# Mutating a minibinder against a head-tail adaptor protein

The surface this binder covers on the head-tail adaptor protein from Actinomycetes is made of β-strands and adjoining loops, where aromatic and aliphatic side chains lie among polar and charged ones. The binder, 74 residues long, meets it with its first and third helices.

Target sequence: MDIAHLLNRVLEVWRTVRSPDGGGGWETALVRQADVFAKVDQPSAAEQLLAQQGGAEHTHSVYLLPGADVRRGDELRGGSQTFRVVSVVEPSAPVYRKAECHLVEKEGA

Starting binder: SKALLDFMKKARGDIALLFKDIFEKGKGMTKEEVKEYLKREVRKIMIKNGFSPNDEEIAETTVQFVFMIFLDKQ

Every structure and outcome described here is a model's prediction, and none comes from experiment. Each candidate mutates the incumbent, the best binder so far, and is compared with it.

## Leucine in place of Phe19, valine in place of Ile69

Binder Phe19, in helix 1, rests on target Lys39, while binder Ile69, in helix 3, lies against target Lys39, Tyr63 and Tyr96. With leucine and valine at these positions, predicted binding is down against the incumbent.

The model cannot place this candidate reliably. Both mutations shrink side chains around the same target lysine and may loosen the packing there, though their effects cannot be separated.

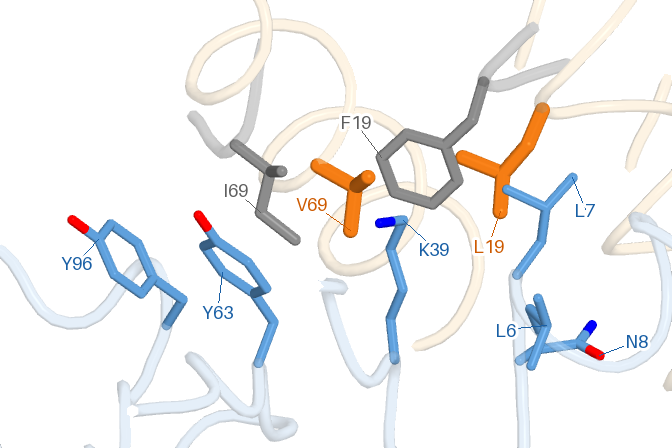
Leucine in place of Phe19 and valine in place of Ile69, with old side chains gray, new ones orange and target residues, including Lys39, Tyr63 and Tyr96, blue. Throughout, dashed lines are the polar contacts of just the one model drawn; the text goes by what most predictions agree on, which may be fewer bonds.

## Alanine in place of Leu5

Binder Leu5, in helix 1, only grazes target Asp35 and Phe37. Incorporating alanine is predicted to reduce affinity sharply.

No dependable bound arrangement emerges. Leucine's faint contacts do not explain so large a loss; its bulk may shield the interface or support the binder's fold.

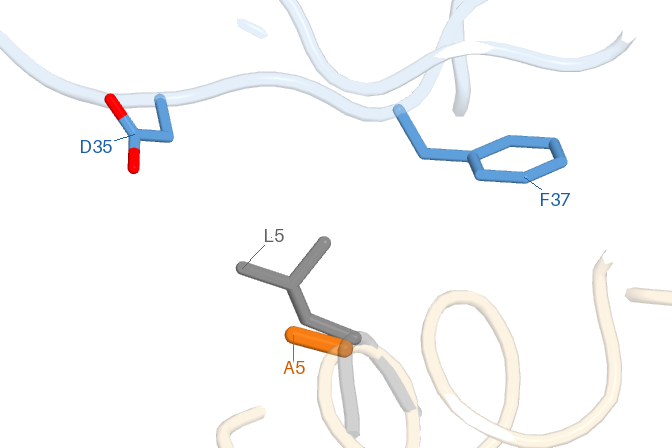
Alanine in place of Leu5, overlaid on the earlier design's pose, near target Asp35 and Phe37.

## Valine in place of Met8

Binder Met8 reaches from helix 1 to target Phe37 and Leu65. Per the model, binding moves downward from the incumbent once valine replaces it.

The candidate's placement is uncertain. Valine, short and β-branched, probably cannot span this hydrophobic patch as flexible methionine does, and it suits a helix less well.

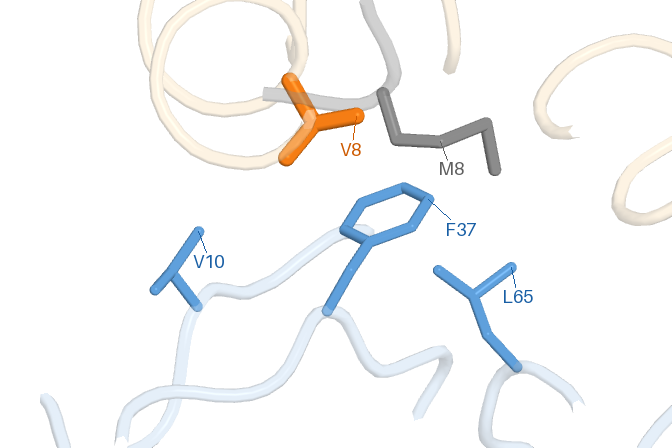
Valine in place of Met8, with target Val10, Phe37 and Leu65.

## Asparagine in place of Lys73

Binder Lys73, near the end of helix 3, forms a salt bridge with target Asp41. In terms of predicted binding, asparagine here leaves the binder about on par with the incumbent.

Asparagine gives up the salt bridge and hydrogen-bonds to target Tyr63, plausibly an even trade. The starting design remains the incumbent.

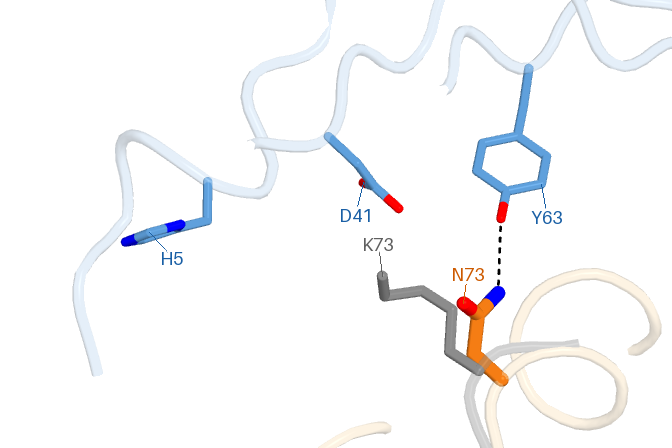
Asparagine in place of Lys73, with target His5, Asp41 and Tyr63.

## Histidine in place of Lys73

The same binder lysine, paired with target Asp41, now becomes histidine. With this mutation on the binder, predicted binding is up against the incumbent.

Histidine hydrogen-bonds to target Asp41 and lays its ring against target Tyr63. Lysine and asparagine each engage just one of these partners, so reaching both is the likely advantage. His73 is carried forward.

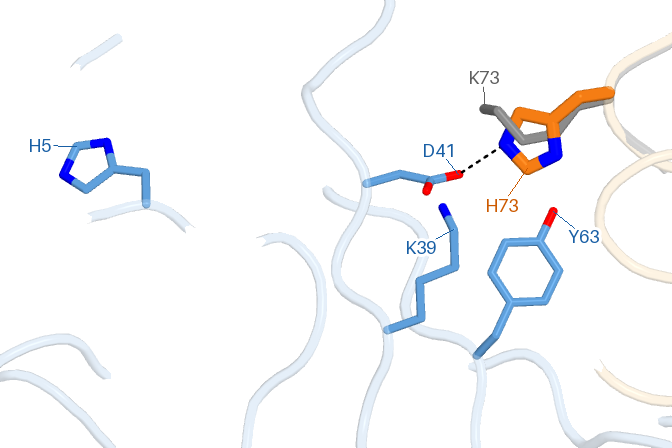
Histidine in place of Lys73, with target His5, Lys39, Asp41 and Tyr63.

## Serine in place of Ala16, methionine in place of Phe19

On binder helix 1, Ala16 sits against target Asn8 and Phe19 against target Lys39. Incorporating serine and methionine is expected to reduce affinity greatly.

The model settles on no trustworthy complex. Losing the flat ring beside the lysine may matter, as may serine's weaker helix preference, but neither mutation is tested alone.

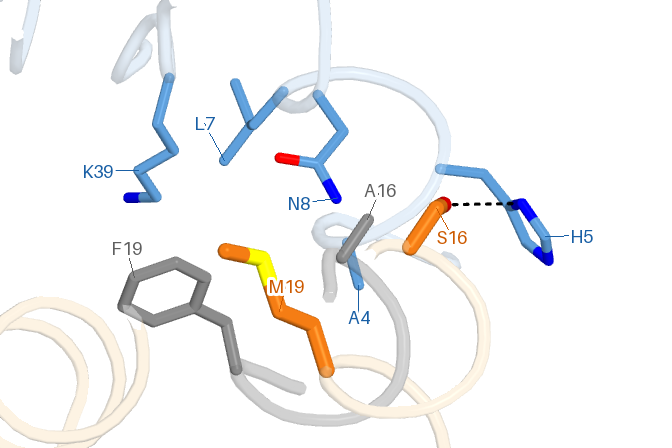
Serine in place of Ala16 and methionine in place of Phe19, near target residues including Asn8 and Lys39.

## Phenylalanine in place of Lys9, valine in place of Met68

Binder Lys9, in helix 1, touches target Val10, and binder Met68, in helix 3, covers the target loop residues Val95 and Tyr96. Per the model, binding after these mutations moves steeply downward from the incumbent.

Phenylalanine still meets target Val10, but valine reaches only target Tyr96. Binder Gln64 also loses target Val95, and binder Phe65 and Ile69 lose target Tyr96. Helix 3 seems to slacken its hold on the loop, which casts suspicion on the shorter valine without isolating it.

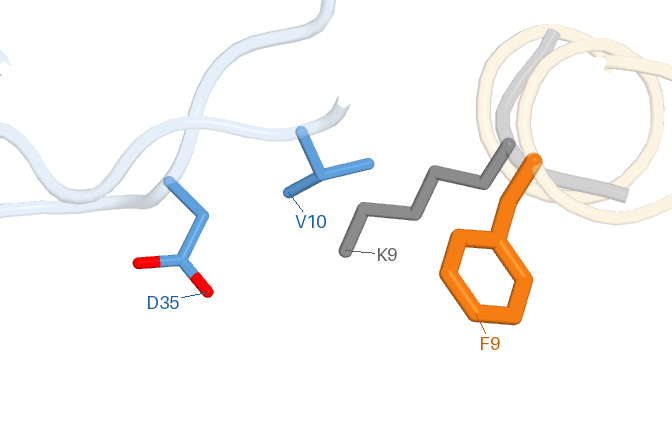
Phenylalanine in place of Lys9, with target Val10 and Asp35.

## Phenylalanine in place of Leu5, glycine in place of Ala16

In the incumbent's first helix, Leu5 brushes target Asp35, Phe37 and Leu65, and Ala16 leans on target Asn8. In terms of predicted binding, the two mutations make the binder superior to the incumbent.

The new ring lies across the target strand residues Val10, Asp35, Val36 and Phe37, while glycine only skims target Ala4, His5 and Asn8. Fuller packing at position 5 is a plausible cause, consistent with the loss on shrinking it to alanine, although glycine may contribute. Both mutations are carried forward.

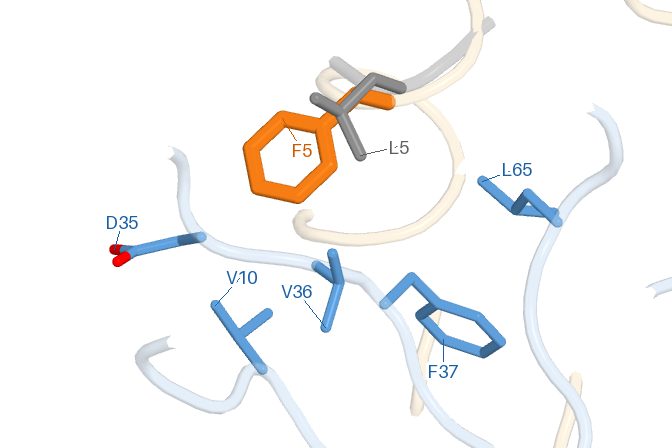
Phenylalanine in place of Leu5, with target Val10, Asp35, Val36, Phe37 and Leu65.

## Glutamate in place of Lys20, lysine in place of Gln64

Binder Lys20, in helix 1, makes a salt bridge with target Asp2, and binder Gln64, in helix 3, rests on target Val95. With both mutations on the binder, predicted binding is essentially flat against the incumbent.

Glutamate brings a like charge near target Asp2 but touches target Ala4. The new lysine keeps the contact with target Val95, and binder Phe23 gains one with target Lys39. Either the salt bridge is worth little or the added packing offsets its loss. Neither mutation is kept.

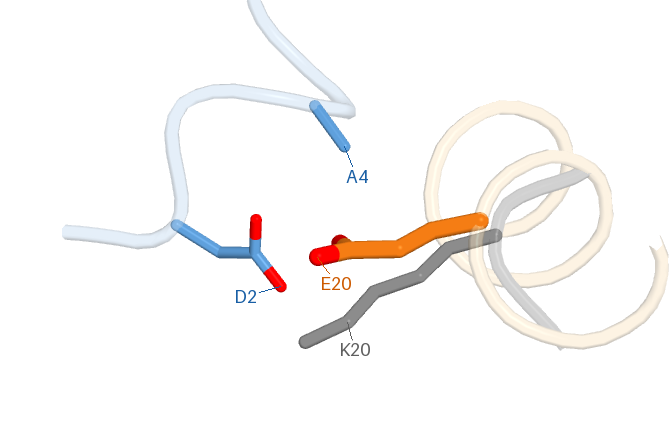
Glutamate in place of Lys20, with target Asp2 and Ala4.

## Isoleucine in place of Phe5, tyrosine in place of Lys20, lysine in place of Ile69

Binder Phe5 covers the strands around target Phe37, binder Lys20 pairs with target Asp2, and binder Ile69 contacts target Lys39, Tyr63 and Tyr96. Incorporating all three mutations is predicted to cut affinity severely.

No reliable complex results. Lysine at position 69 would put positive charge beside target Lys39, and isoleucine offers less surface than the ring it replaces; either could contribute, as could the tyrosine.

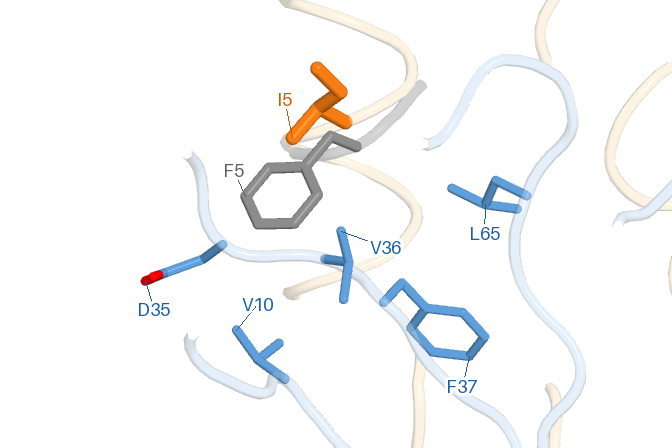
Isoleucine in place of Phe5, overlaid on the earlier design's pose, near target Val10, Asp35, Val36, Phe37 and Leu65.

## Arginine in place of Phe5 and Asp72, glutamine in place of Phe19

Binder Phe5 lies on the target strands and binder Phe19 on target Lys39. Binder Asp72, in helix 3, hydrogen-bonds to target Tyr63 and forms a salt bridge with target Lys98. Per the model, these mutations move binding far below the incumbent's.

The binder shifts, and its Leu4 and Met8 leave target Leu65. Binder Arg5 pairs with target Asp35 but approaches the like-charged target Arg32, and binder Gln19 hydrogen-bonds to target Asn8. Binder Arg72 keeps target Tyr63 but loses the salt bridge. The new polar contacts apparently cannot repay the lost packing and charge pairing.

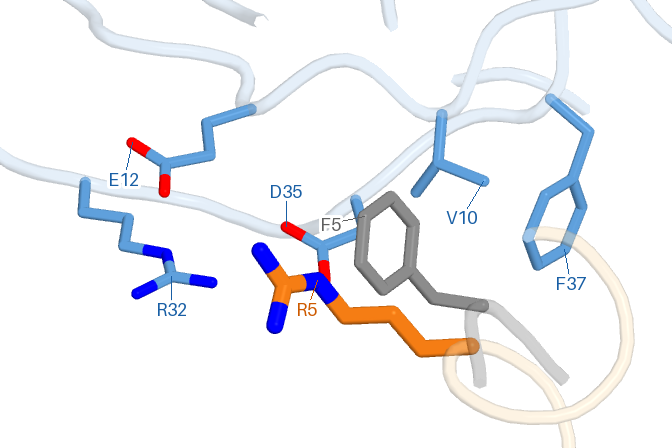
Arginine in place of Phe5, with the old binder overlaid on the new pose, near target residues including Arg32, Asp35 and Phe37.

## Isoleucine in place of Arg12, tyrosine in place of Phe51, lysine in place of Glu57

Binder Arg12, in helix 1, touches target Asn8 and shares a backbone hydrogen bond with it. Binder Phe51, in a loop, and Glu57, in helix 3, make no lasting contact with the target. In terms of predicted binding, this candidate is superior to the incumbent.

Isoleucine forgoes the hydrogen bond and nestles against target Asn8, Arg9 and Phe37, while binder Phe23 gains contact with target Lys39. Broader packing and removal of a positive charge near target Arg9 may explain the gain. The other two positions still lack steady contacts, though indirect effects remain possible. All three mutations are carried forward.

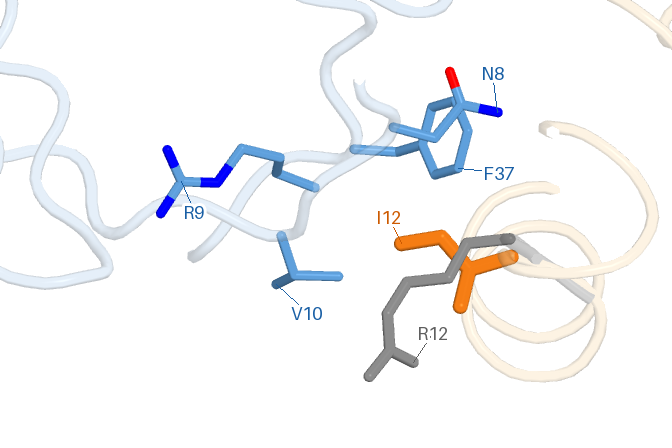
Isoleucine in place of Arg12, with target Asn8, Arg9, Val10 and Phe37.

## Phenylalanine in place of Leu4

Binder Leu4, early in helix 1, lies against target Leu65. With phenylalanine here, predicted binding is about level with the incumbent.

The ring meets the same target leucine, which binder Phe5 now also reaches. Leucine presumably supplies enough hydrophobic surface already, and the incumbent stays.

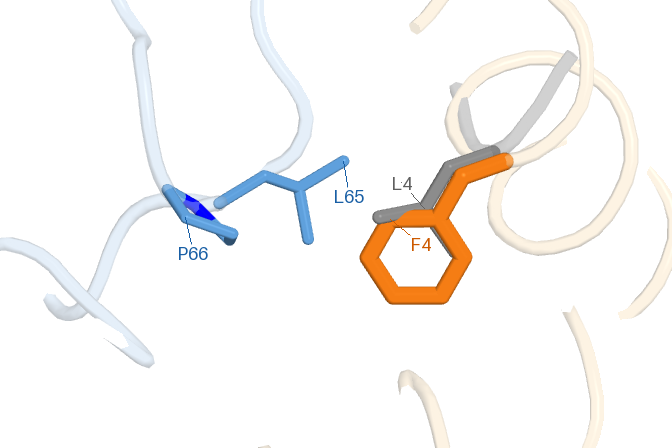
Phenylalanine in place of Leu4, with target Leu65 and Pro66.

## Tyrosine in place of Phe5, histidine in place of Gln64

Binder Phe5 now contacts target Asp35, Val36 and Phe37, and binder Gln64 contacts target Val95. Incorporating tyrosine and histidine is predicted to reduce affinity.

Both new side chains keep the old partners, so the contacts do not explain the decline. Partly burying tyrosine's hydroxyl could carry a cost, but histidine may equally be responsible.

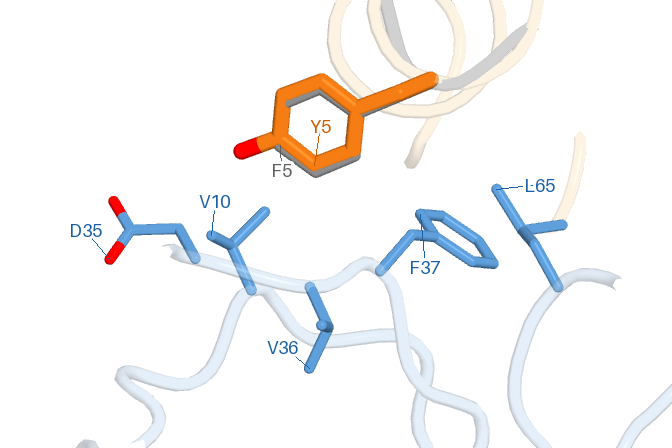
Tyrosine in place of Phe5, near target residues including Asp35, Val36 and Phe37.

## Phenylalanine in place of Leu4, tyrosine in place of Phe19, asparagine in place of Asp72

Binder Leu4 touches target Leu65, and binder Phe19 touches target Lys39. Binder Asp72 hydrogen-bonds to target Tyr63 and Tyr96 and pairs with target Lys98. Per the model, binding after these mutations falls far below the incumbent's.

The bound position is left unresolved. Since phenylalanine at position 4 is roughly neutral alone, the likelier causes are the lost charge at 72, the added hydroxyl at 19, or both.

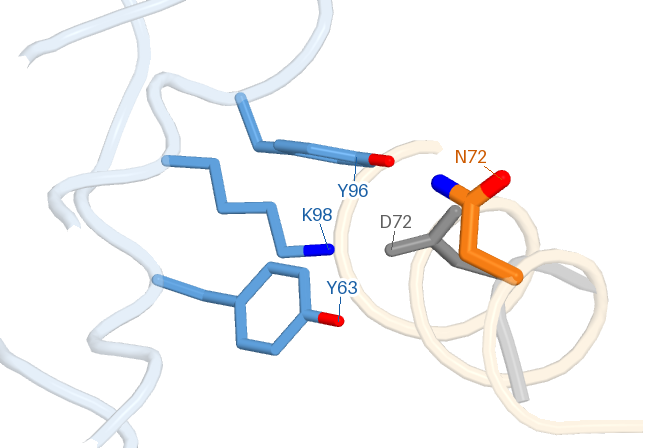
Asparagine in place of Asp72, overlaid on the earlier design's pose, near target Tyr63, Tyr96 and Lys98.

## Histidine in place of Ile12

Binder Ile12 fits against target Asn8, Arg9 and Phe37. In terms of predicted binding, histidine here makes the binder far inferior to the incumbent.

Histidine retains target Asn8 and Phe37 but loses target Arg9, and binder Phe23 parts from target Lys39. A flat, polar ring probably fills this site less well than a branched hydrocarbon.

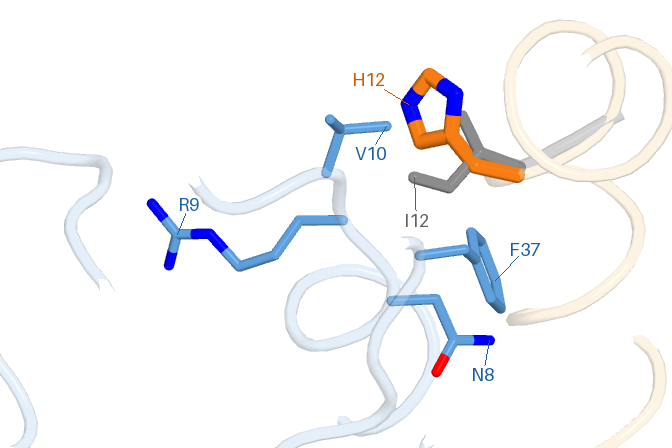
Histidine in place of Ile12, with target Asn8, Arg9, Val10 and Phe37.

## The resulting binder and what the target asks of it

The best design overall carries phenylalanine in place of Leu5, isoleucine in place of Arg12, glycine in place of Ala16, tyrosine in place of Phe51, lysine in place of Glu57 and histidine in place of Lys73. Its predicted binding is far better than the starting design's, and its interface is modelled with confidence.

Final binder: SKALFDFMKKAIGDIGLLFKDIFEKGKGMTKEEVKEYLKREVRKIMIKNGYSPNDEKIAETTVQFVFMIFLDHQ

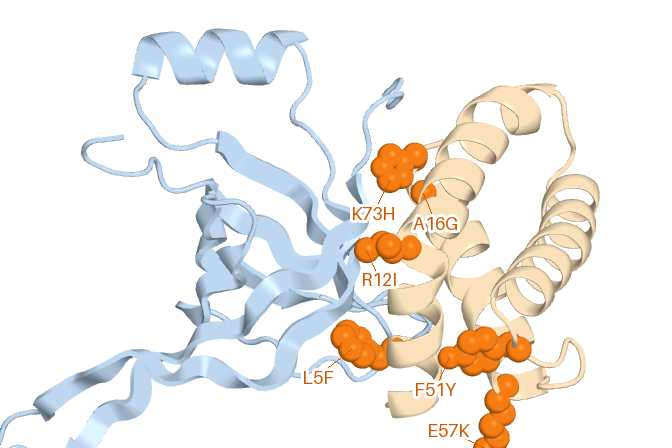
The whole final complex, with the target pale blue, the binder pale orange and side chains that differ from the start as orange spheres.

On binder helix 1, the predictions favor hydrophobic side chains surrounding target Phe37: phenylalanine at 5, long and flexible methionine at 8, and isoleucine at 12. Position 4 accepts leucine or phenylalanine against target Leu65. Binder Phe19 and Phe23 cover target Lys39, and every candidate that replaces Phe19 fares worse, though always alongside other mutations.

On helix 3, the favored design sets Phe65, Met68 and Ile69 around target Tyr96, with binder Phe65, never varied, also reaching target Phe37, Leu64 and Leu65. The helix ends in polar recognition: a carboxylate at 72 for target Tyr63, Tyr96 and Lys98, and histidine at 73 to engage target Asp41 and Tyr63 together.

The predictions argue most directly against shrinking binder positions 5 and 8 or placing histidine at 12. Less certainly, because the mutations come in groups, they disfavor shortening 68 or 69, putting positive charge at 5 or 69, and removing the negative charge at 72.